Mutating a nanobody against a bacterial phosphoesterase

A glutamate sits in a surface loop of this bacterial phosphoesterase, offering a binder both a negative charge and the polar backbone around it. Nearby lie other acidic loops, two helices and several strands. All structures and outcomes here were computed rather than measured, so each effect on binding is a judgement drawn from a predicted interface.

Target sequence: MRLGVISDTHDRVPAIEKAVEIFNASNVDAVLHCGDFVSPFALLPFKNLEAPLYAVFGNNDGETDGIARLFSSNGWILNQRPWSFSLDGKTIAMLHEPDGIDEMAESGNYDLIVFGHTHQKSFETRNKTMLVNPGEGCGWVKGTATLAIVDISPESCVFQTIE

Starting nanobody: DVQLVESGGGLVHPGGSLRLSCAASGRTGGIVSMGWFRQAPGKDREFVAAIRWKRGTKYYADSVQGRFTISRDNDKNSVYLQMNSLKPEDTAVYYCAARRRLRSGSLYYFEWYWGRGTQVTVSS

Predicted complex (target, then binder):
Amino acid sequence: MRLGVISDTHDRVPAIEKAVEIFNASNVDAVLHCGDFVSPFALLPFKNLEAPLYAVFGNNDGETDGIARLFSSNGWILNQRPWSFSLDGKTIAMLHEPDGIDEMAESGNYDLIVFGHTHQKSFETRNKTMLVNPGEGCGWVKGTATLAIVDISPESCVFQTIE
Amino acid sequence: DVQLVESGGGLVHPGGSLRLSCAASGRTGGIVSMGWFRQAPGKDREFVAAIRWKRGTKYYADSVQGRFTISRDNDKNSVYLQMNSLKPEDTAVYYCAARRRLRSGSLYYFEWYWGRGTQVTVSS
């Protein structure tokens, strides 16, 4: 199973447009957005995404009703964080803030945990649980916009720069 | 134009089951997903379930996970929604939906096409 992972896009529409092109070209099974979209209008480029979109709210997502309406009308799936679900027999947890992530990884209950908030890309594995922060989709805090392409079986995480 | 025809709605008691069917006809080329949305009175239309046409991957709204099962017949461009353990909050008009890949110049984009809907009522 191949997943696209992105977070912290912070209204940067051109970065989201490029990310959608990358995800479509990578033939991902789904895209996971770990929050901080900020405005509903910044989500419109995801209408061009072929794969289903799963997301959680981040700490800067203040227009919650507008974002939720846009998700529902486009067939995108949105929840409050933390959120866990099953996709094609794999258990995925989505967070924004990394609080409690160590306990979740040590539990062995998850195949993949994705998160954001720190704007720092990272990948590690604990007890067969992949932990992935895709970095920031906006590129404004750390200077480079990134996303991740994640394979669960066999395990792989590849970061890609977004211009 | 793609046309979507739903059937199988009705009245059922809580805990009961219904099976919805939808057939796509007309301009069916480029369908990448088919599925179901629903709209309860006074609420926005919300996603229920879909299946990716090429890969067969199924995905569900959190509220129906484990209770609803989507399936397909690619030869008939049809999808089915088996709804088990129905609750009063499942009461809605259920819309069949198909997502098509379209082209405008050099760009691809995707649009959802909607059926007319079928009423599902869960009441004691």

Residues are numbered sequentially along each chain, without an antibody numbering scheme. In the starting model, R99 and F110 of the binder's CDR3 met the loop around that glutamate, target E50. In CDR2, R52 and R55 reached target D29, while Y59 lay against target P52 and I77. Framework residues F37 and F47 covered the region around target G75. Every mutation was made in the binder, on the best design so far, called the template.

T57I/R101K outperformed the starting nanobody in silico and became the template. In CDR2, T57 had made no lasting contact, whereas I57 rested against target D29 and D88, and neighbouring R55 gained a salt bridge to D88. In CDR3, K101 brushed target E50. Even acidic residues have carbon atoms for an isoleucine to cover, which may have helped, but the mutations were not tested apart.

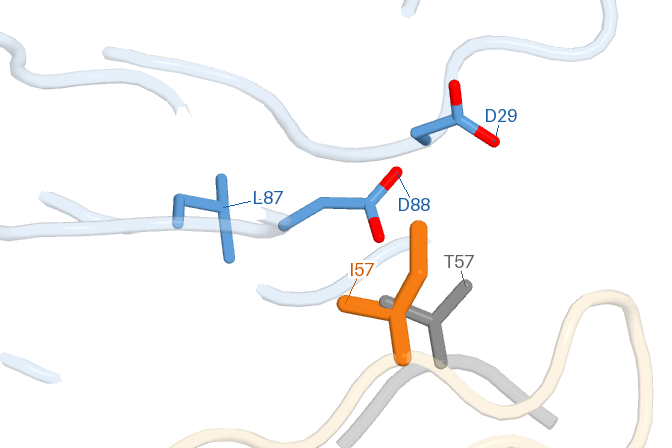
T57I beside target D29, L87 and D88, with the old side chain in gray, the new one in orange and target residues in blue. These views use one predicted model apiece and draw its polar contacts as dashes; the discussion ignores those that don't recur across predictions.

R52L/R99K underperformed in silico and was dropped. R52 had hydrogen-bonded to the backbone of target V28 and D29 and formed a salt bridge with E50, while leucine, which has no polar group, only grazed D29. K99 kept the bonds to the backbone of target L49 and E50 but lost K47. The missing polar contacts probably went uncompensated in this setting.

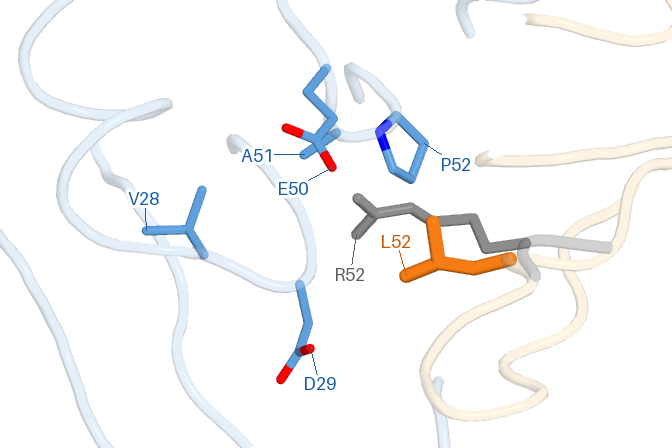
R52L with target V28, D29, E50, A51 and P52.

S33Q/L107S outperformed the template in silico and replaced it. In CDR1, the longer Q33 just reached target E50, where serine had made no regular contact. Position 107 in CDR3 stayed clear of the target either way, and W112 lost its bond to the backbone of target N74. The contacts do not explain the gain.

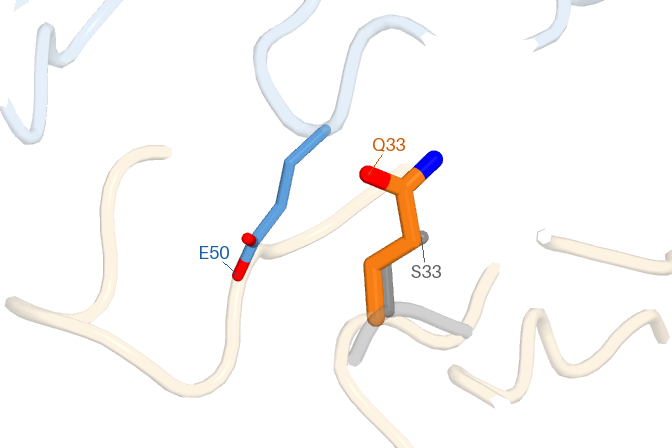
S33Q next to target E50.

Y59V/R99Q/Y109T/F110N underperformed by a wide margin in silico. Q99 lost the arginine's hold on the target backbone, T109 lost a faint contact with target N48, and N110 traded aromatic packing for a hydrogen bond to the backbone of target K47. The nanobody shifted, moving V59 from target P52 and I77 to Y54, F85 and L87. Shrinking so many contact residues may have unseated it.

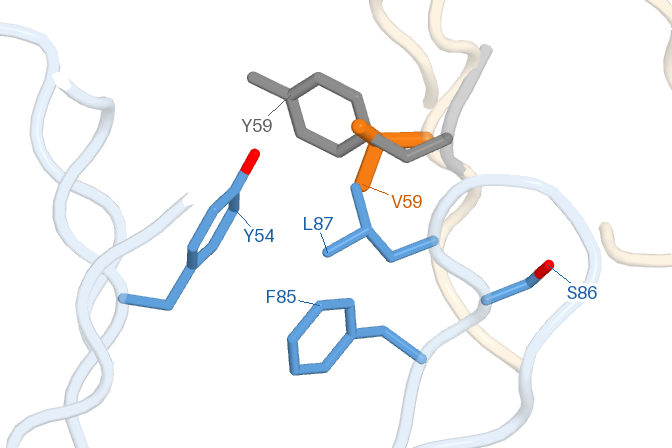
Y59V with target Y54, F85, S86 and L87, the old binder laid onto the new pose.

Q33S/R99K/L102E/F110L also fell far below the template in silico. S33 no longer reached target E50, and K99 retained only the backbone bond to target L49. L110 covered target N48, L49 and E50, much as phenylalanine had, and position 102 in CDR3 remained out of contact. The thinner bonding at 99 is one possible cause among several.

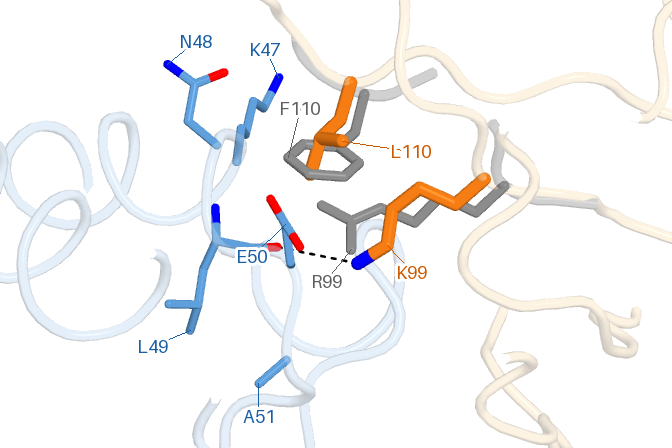
F110L and R99K along the target stretch from K47 to A51.

With R55L/R99Y, the design underperformed severely in silico, and the model could not place it reliably. R55 had formed salt bridges with target D29 and D88, and R99 had bonded to the backbone of target K47, L49 and E50. Removing positive charge from both parts of this acidic site plausibly cost the nanobody its anchors.

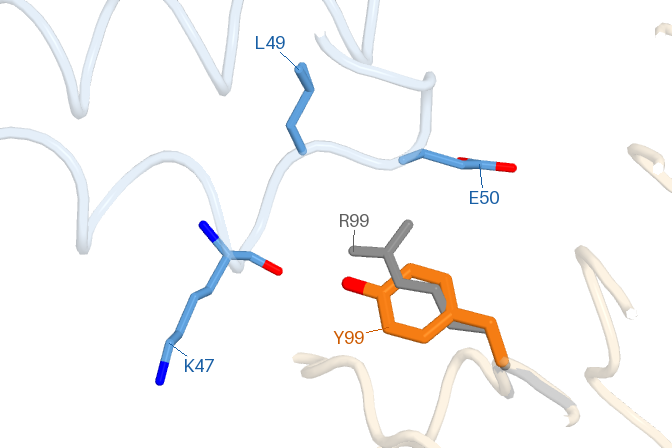
R99Y near target K47, L49 and E50, with the variant laid onto the earlier design's pose.

Q33S/F110L underperformed in silico. Leucine kept the phenylalanine's contacts with target N48 and E50, but serine lost its touch on E50, and binder R52 let go of the target D29 backbone and P52. This pair did less harm alone than alongside R99K/L102E, suggesting that one or both of those mutations had added to the earlier loss.

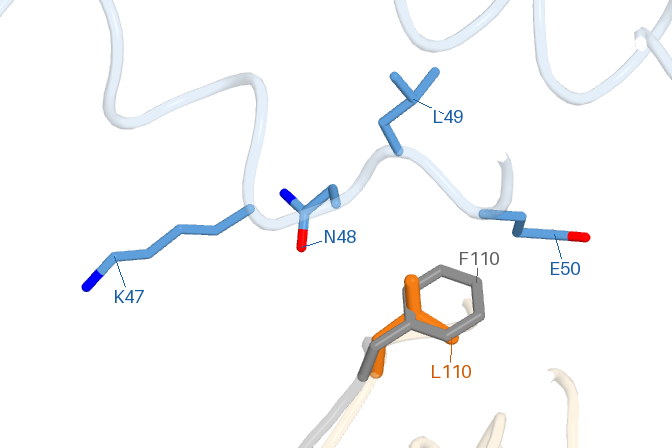
F110L against target K47, N48, L49 and E50.

For Q33R/R55Y, the outcome was a large underperformance in silico. R33 gained a hydrogen bond to the backbone of target E50 and lay against P52. Y55 bonded to target N27, but the salt bridges to D29 and D88 were gone. A neutral ring seems a poor substitute for arginine between two carboxylates, although R33 may share the blame.

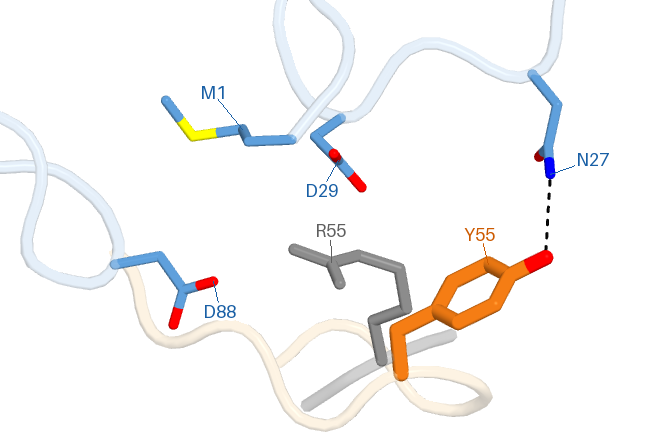
R55Y with target M1, N27, D29 and D88.

R52K/I57Y heavily underperformed the template in silico. K52 lost the bonds to the backbone of target V28 and D29 and only skimmed A51 and P52. Y57 kept the isoleucine's contacts with target D29 and D88 and added hydrogen bonds to both, yet binder R55 lost its salt bridge to D88. The tyrosine may have competed with that arginine, a reminder that new bonds can displace useful ones.

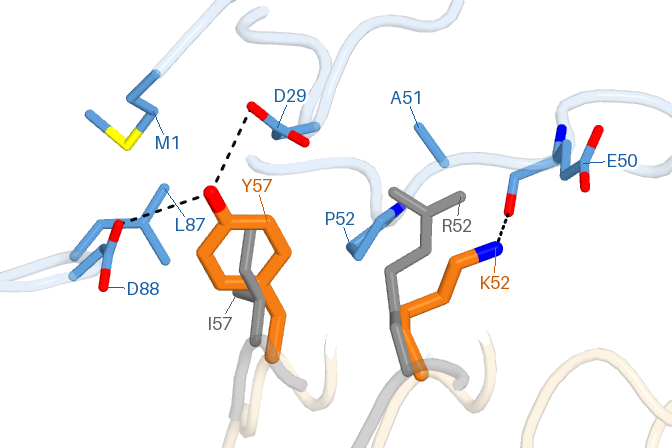
R52K and I57Y with target M1, D29, E50, A51, P52, L87 and D88.

V32N/I57S underperformed in silico as well. In CDR1, asparagine touched target E50 as lightly as valine had. The small S57 lost contact with target D29 and D88, and R55 again lost its bridge to D88. Since that bridge appeared with isoleucine and vanished with serine or tyrosine, I57 may help position the arginine.

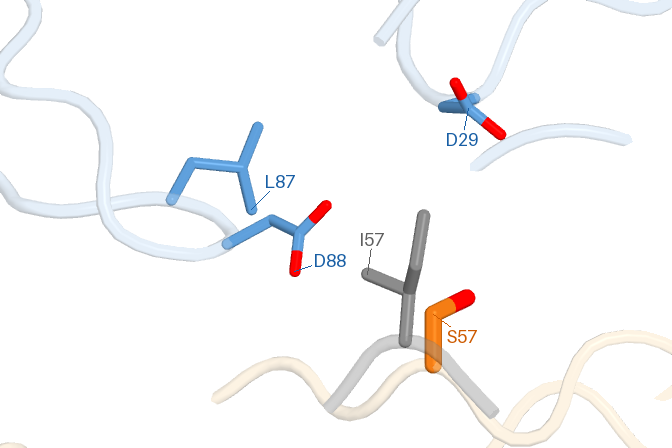
I57S beside target D29, L87 and D88.

K58R/R99I/Y109W/F110P greatly underperformed in silico, yielding no dependable binding geometry. K58 and Y109 had only skirted target L87 and N48, so the likelier causes lay at 99 and 110. An isoleucine side chain cannot donate hydrogen bonds to the target backbone, and proline removes an aromatic surface while constraining CDR3.

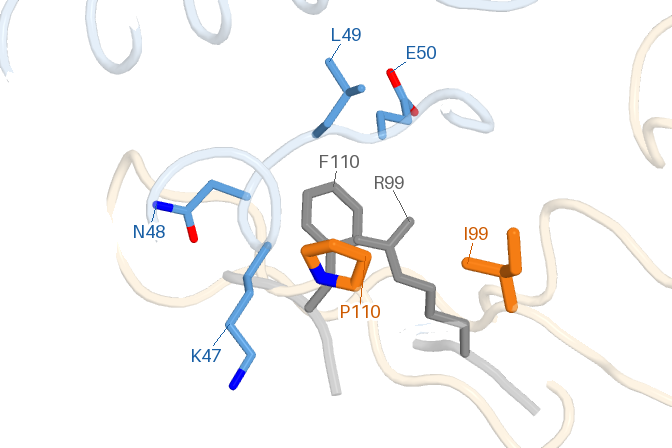
F110P and R99I with target K47, N48, L49 and E50.

In silico, Y59I/R99Y underperformed sharply. I59 still lay against target P52 and I77. Y99 bonded to the backbone of target K47 and L49 and rested against E50, but lost the backbone bond there, while binder K101 lost a salt bridge to E50. Similar contacts without the positive charge may not have been enough, though the smaller residue at 59 could also have mattered.

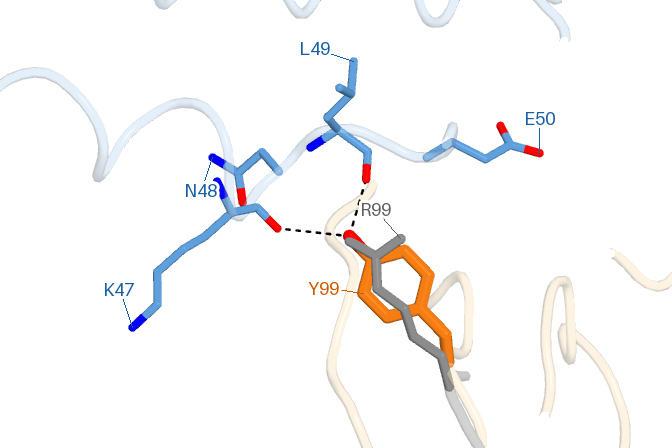
R99Y with target K47, N48, L49 and E50.

R52L/K54R/R99K/F110L outperformed the template in silico and took its place. In CDR2, K54 had only hydrogen-bonded to target N27. R54 bonded to the backbone of target N27 and V28 and formed a salt bridge with D29, while L52 settled against D29 and P52. K99 held the backbone of target K47 and L49, L110 added a bond from its own backbone to target N48, and Q33 bonded to the E50 backbone. Three of these mutations had appeared in losing designs. R54 may have taken over the polar role of R52, freeing position 52 for hydrophobic packing, but no design isolated it.

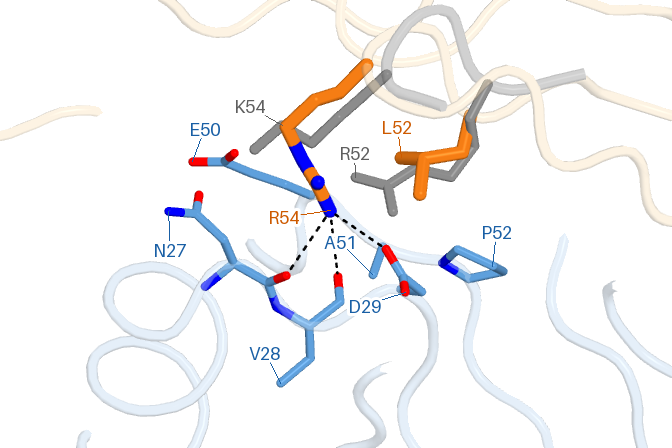
R52L and K54R with target N27, V28, D29, E50, A51 and P52.

K99S/L110N underperformed this new template by a large margin in silico. The short S99 lost the bonds to the backbone of target K47 and L49. N110 bonded to the backbone of target N48 and L49 but no longer covered E50. This loop appears to favor a long, positive side chain with a hydrophobic one beside it.

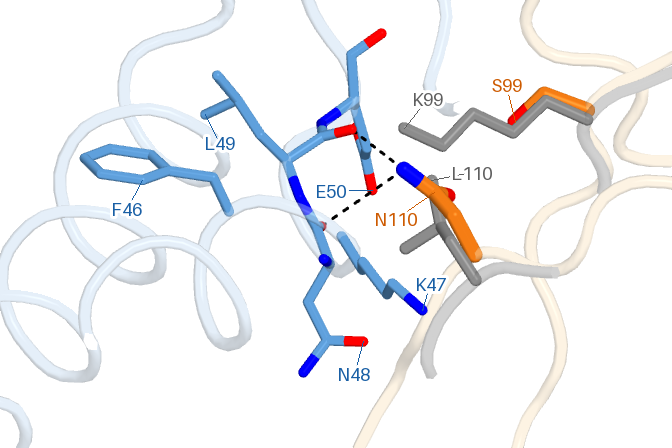
L110N and K99S along the target stretch from F46 to E50.

L52H/K101R underperformed in silico. H52 lay against target A51 and P52 but left D29, and binder R54 lost its bond to the backbone of target V28. R101 kept the salt bridge to target E50 without the lysine's close packing, and K99 lost its bond to target K47. The bulkier replacements may have nudged their neighbours out of place.

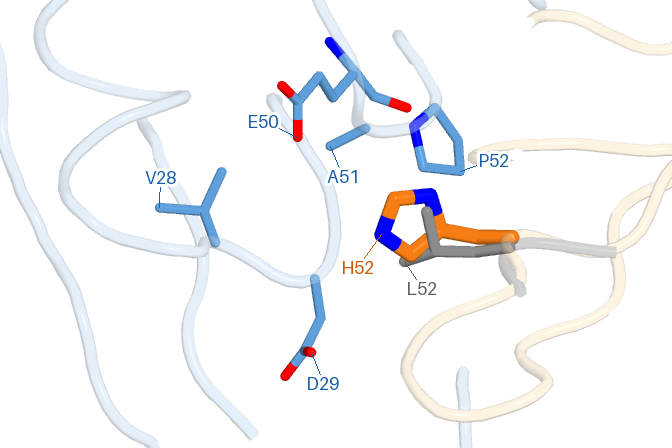
L52H with target V28, D29, E50, A51 and P52.

L52R/R54K, which restored the original residues at both positions, underperformed markedly in silico. R52 bonded to the backbone of target V28 and touched A51, but K54 made no persistent contact, losing the arginine's hold on target N27, V28 and D29. Because K99 and L110 were still present, the earlier gain evidently depended on L52 and R54 as a pair, or on one of them.

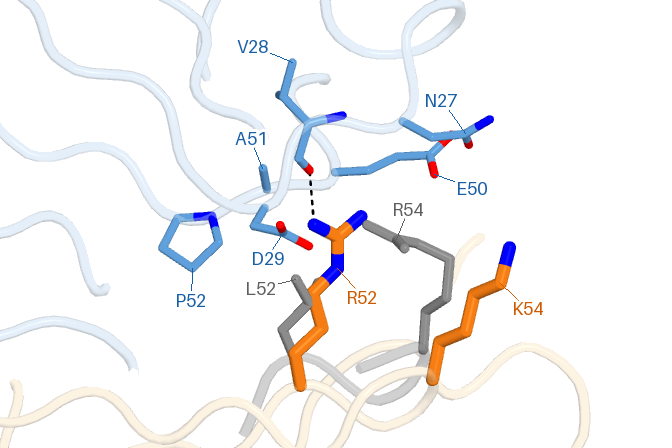
L52R and R54K with target N27, V28, D29, E50, A51 and P52.

The best design overall carried S33Q/R52L/K54R/T57I/R99K/R101K/L107S/F110L. It far outperformed the starting nanobody in silico, with a confidently predicted interface.

Final nanobody: DVQLVESGGGLVHPGGSLRLSCAASGRTGGIVQMGWFRQAPGKDREFVAAILWRRGIKYYADSVQGRFTISRDNDKNSVYLQMNSLKPEDTAVYYCAAKRKLRSGSSYYLEWYWGRGTQVTVSS

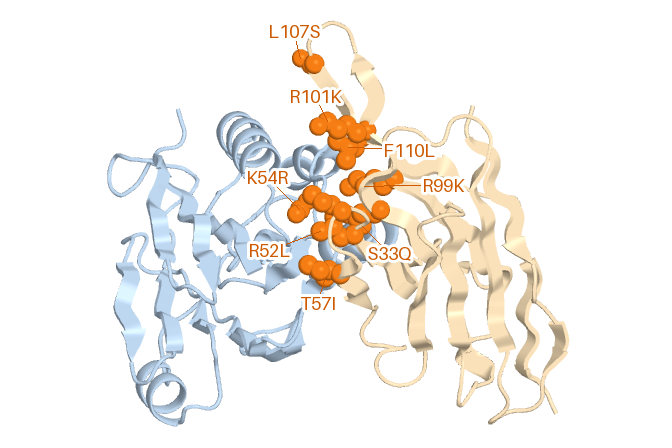
The final complex, with the target in pale blue, the binder in pale orange and side chains that differ from the start as orange spheres.

The predictions favor a binder that brings positive charge to two acidic patches on this target and supports it with hydrophobic packing. Around target D29 and D88, they favor arginines at binder positions 54 and 55, with I57 alongside and L52 against target P52. Leucine at 52 succeeded only in the company of R54. Around target E50, they favor lysine or arginine at 99 to bond to the loop backbone, K101 for a salt bridge, Q33 within reach, and a hydrophobic residue such as leucine at 110. Binder F37, F47 and Y59 complete the modelled interface over the target region from S72 to I77, and W112 bonds to the backbone of target N74.

The predictions disfavor neutral residues at 55 or 99, serine or tyrosine at 57, and asparagine or proline at 110. Each was tested alongside other mutations, so these are patterns across designs, and none is an isolated effect. Above all, they argue against trading a charged anchor for a neutral hydrogen bond.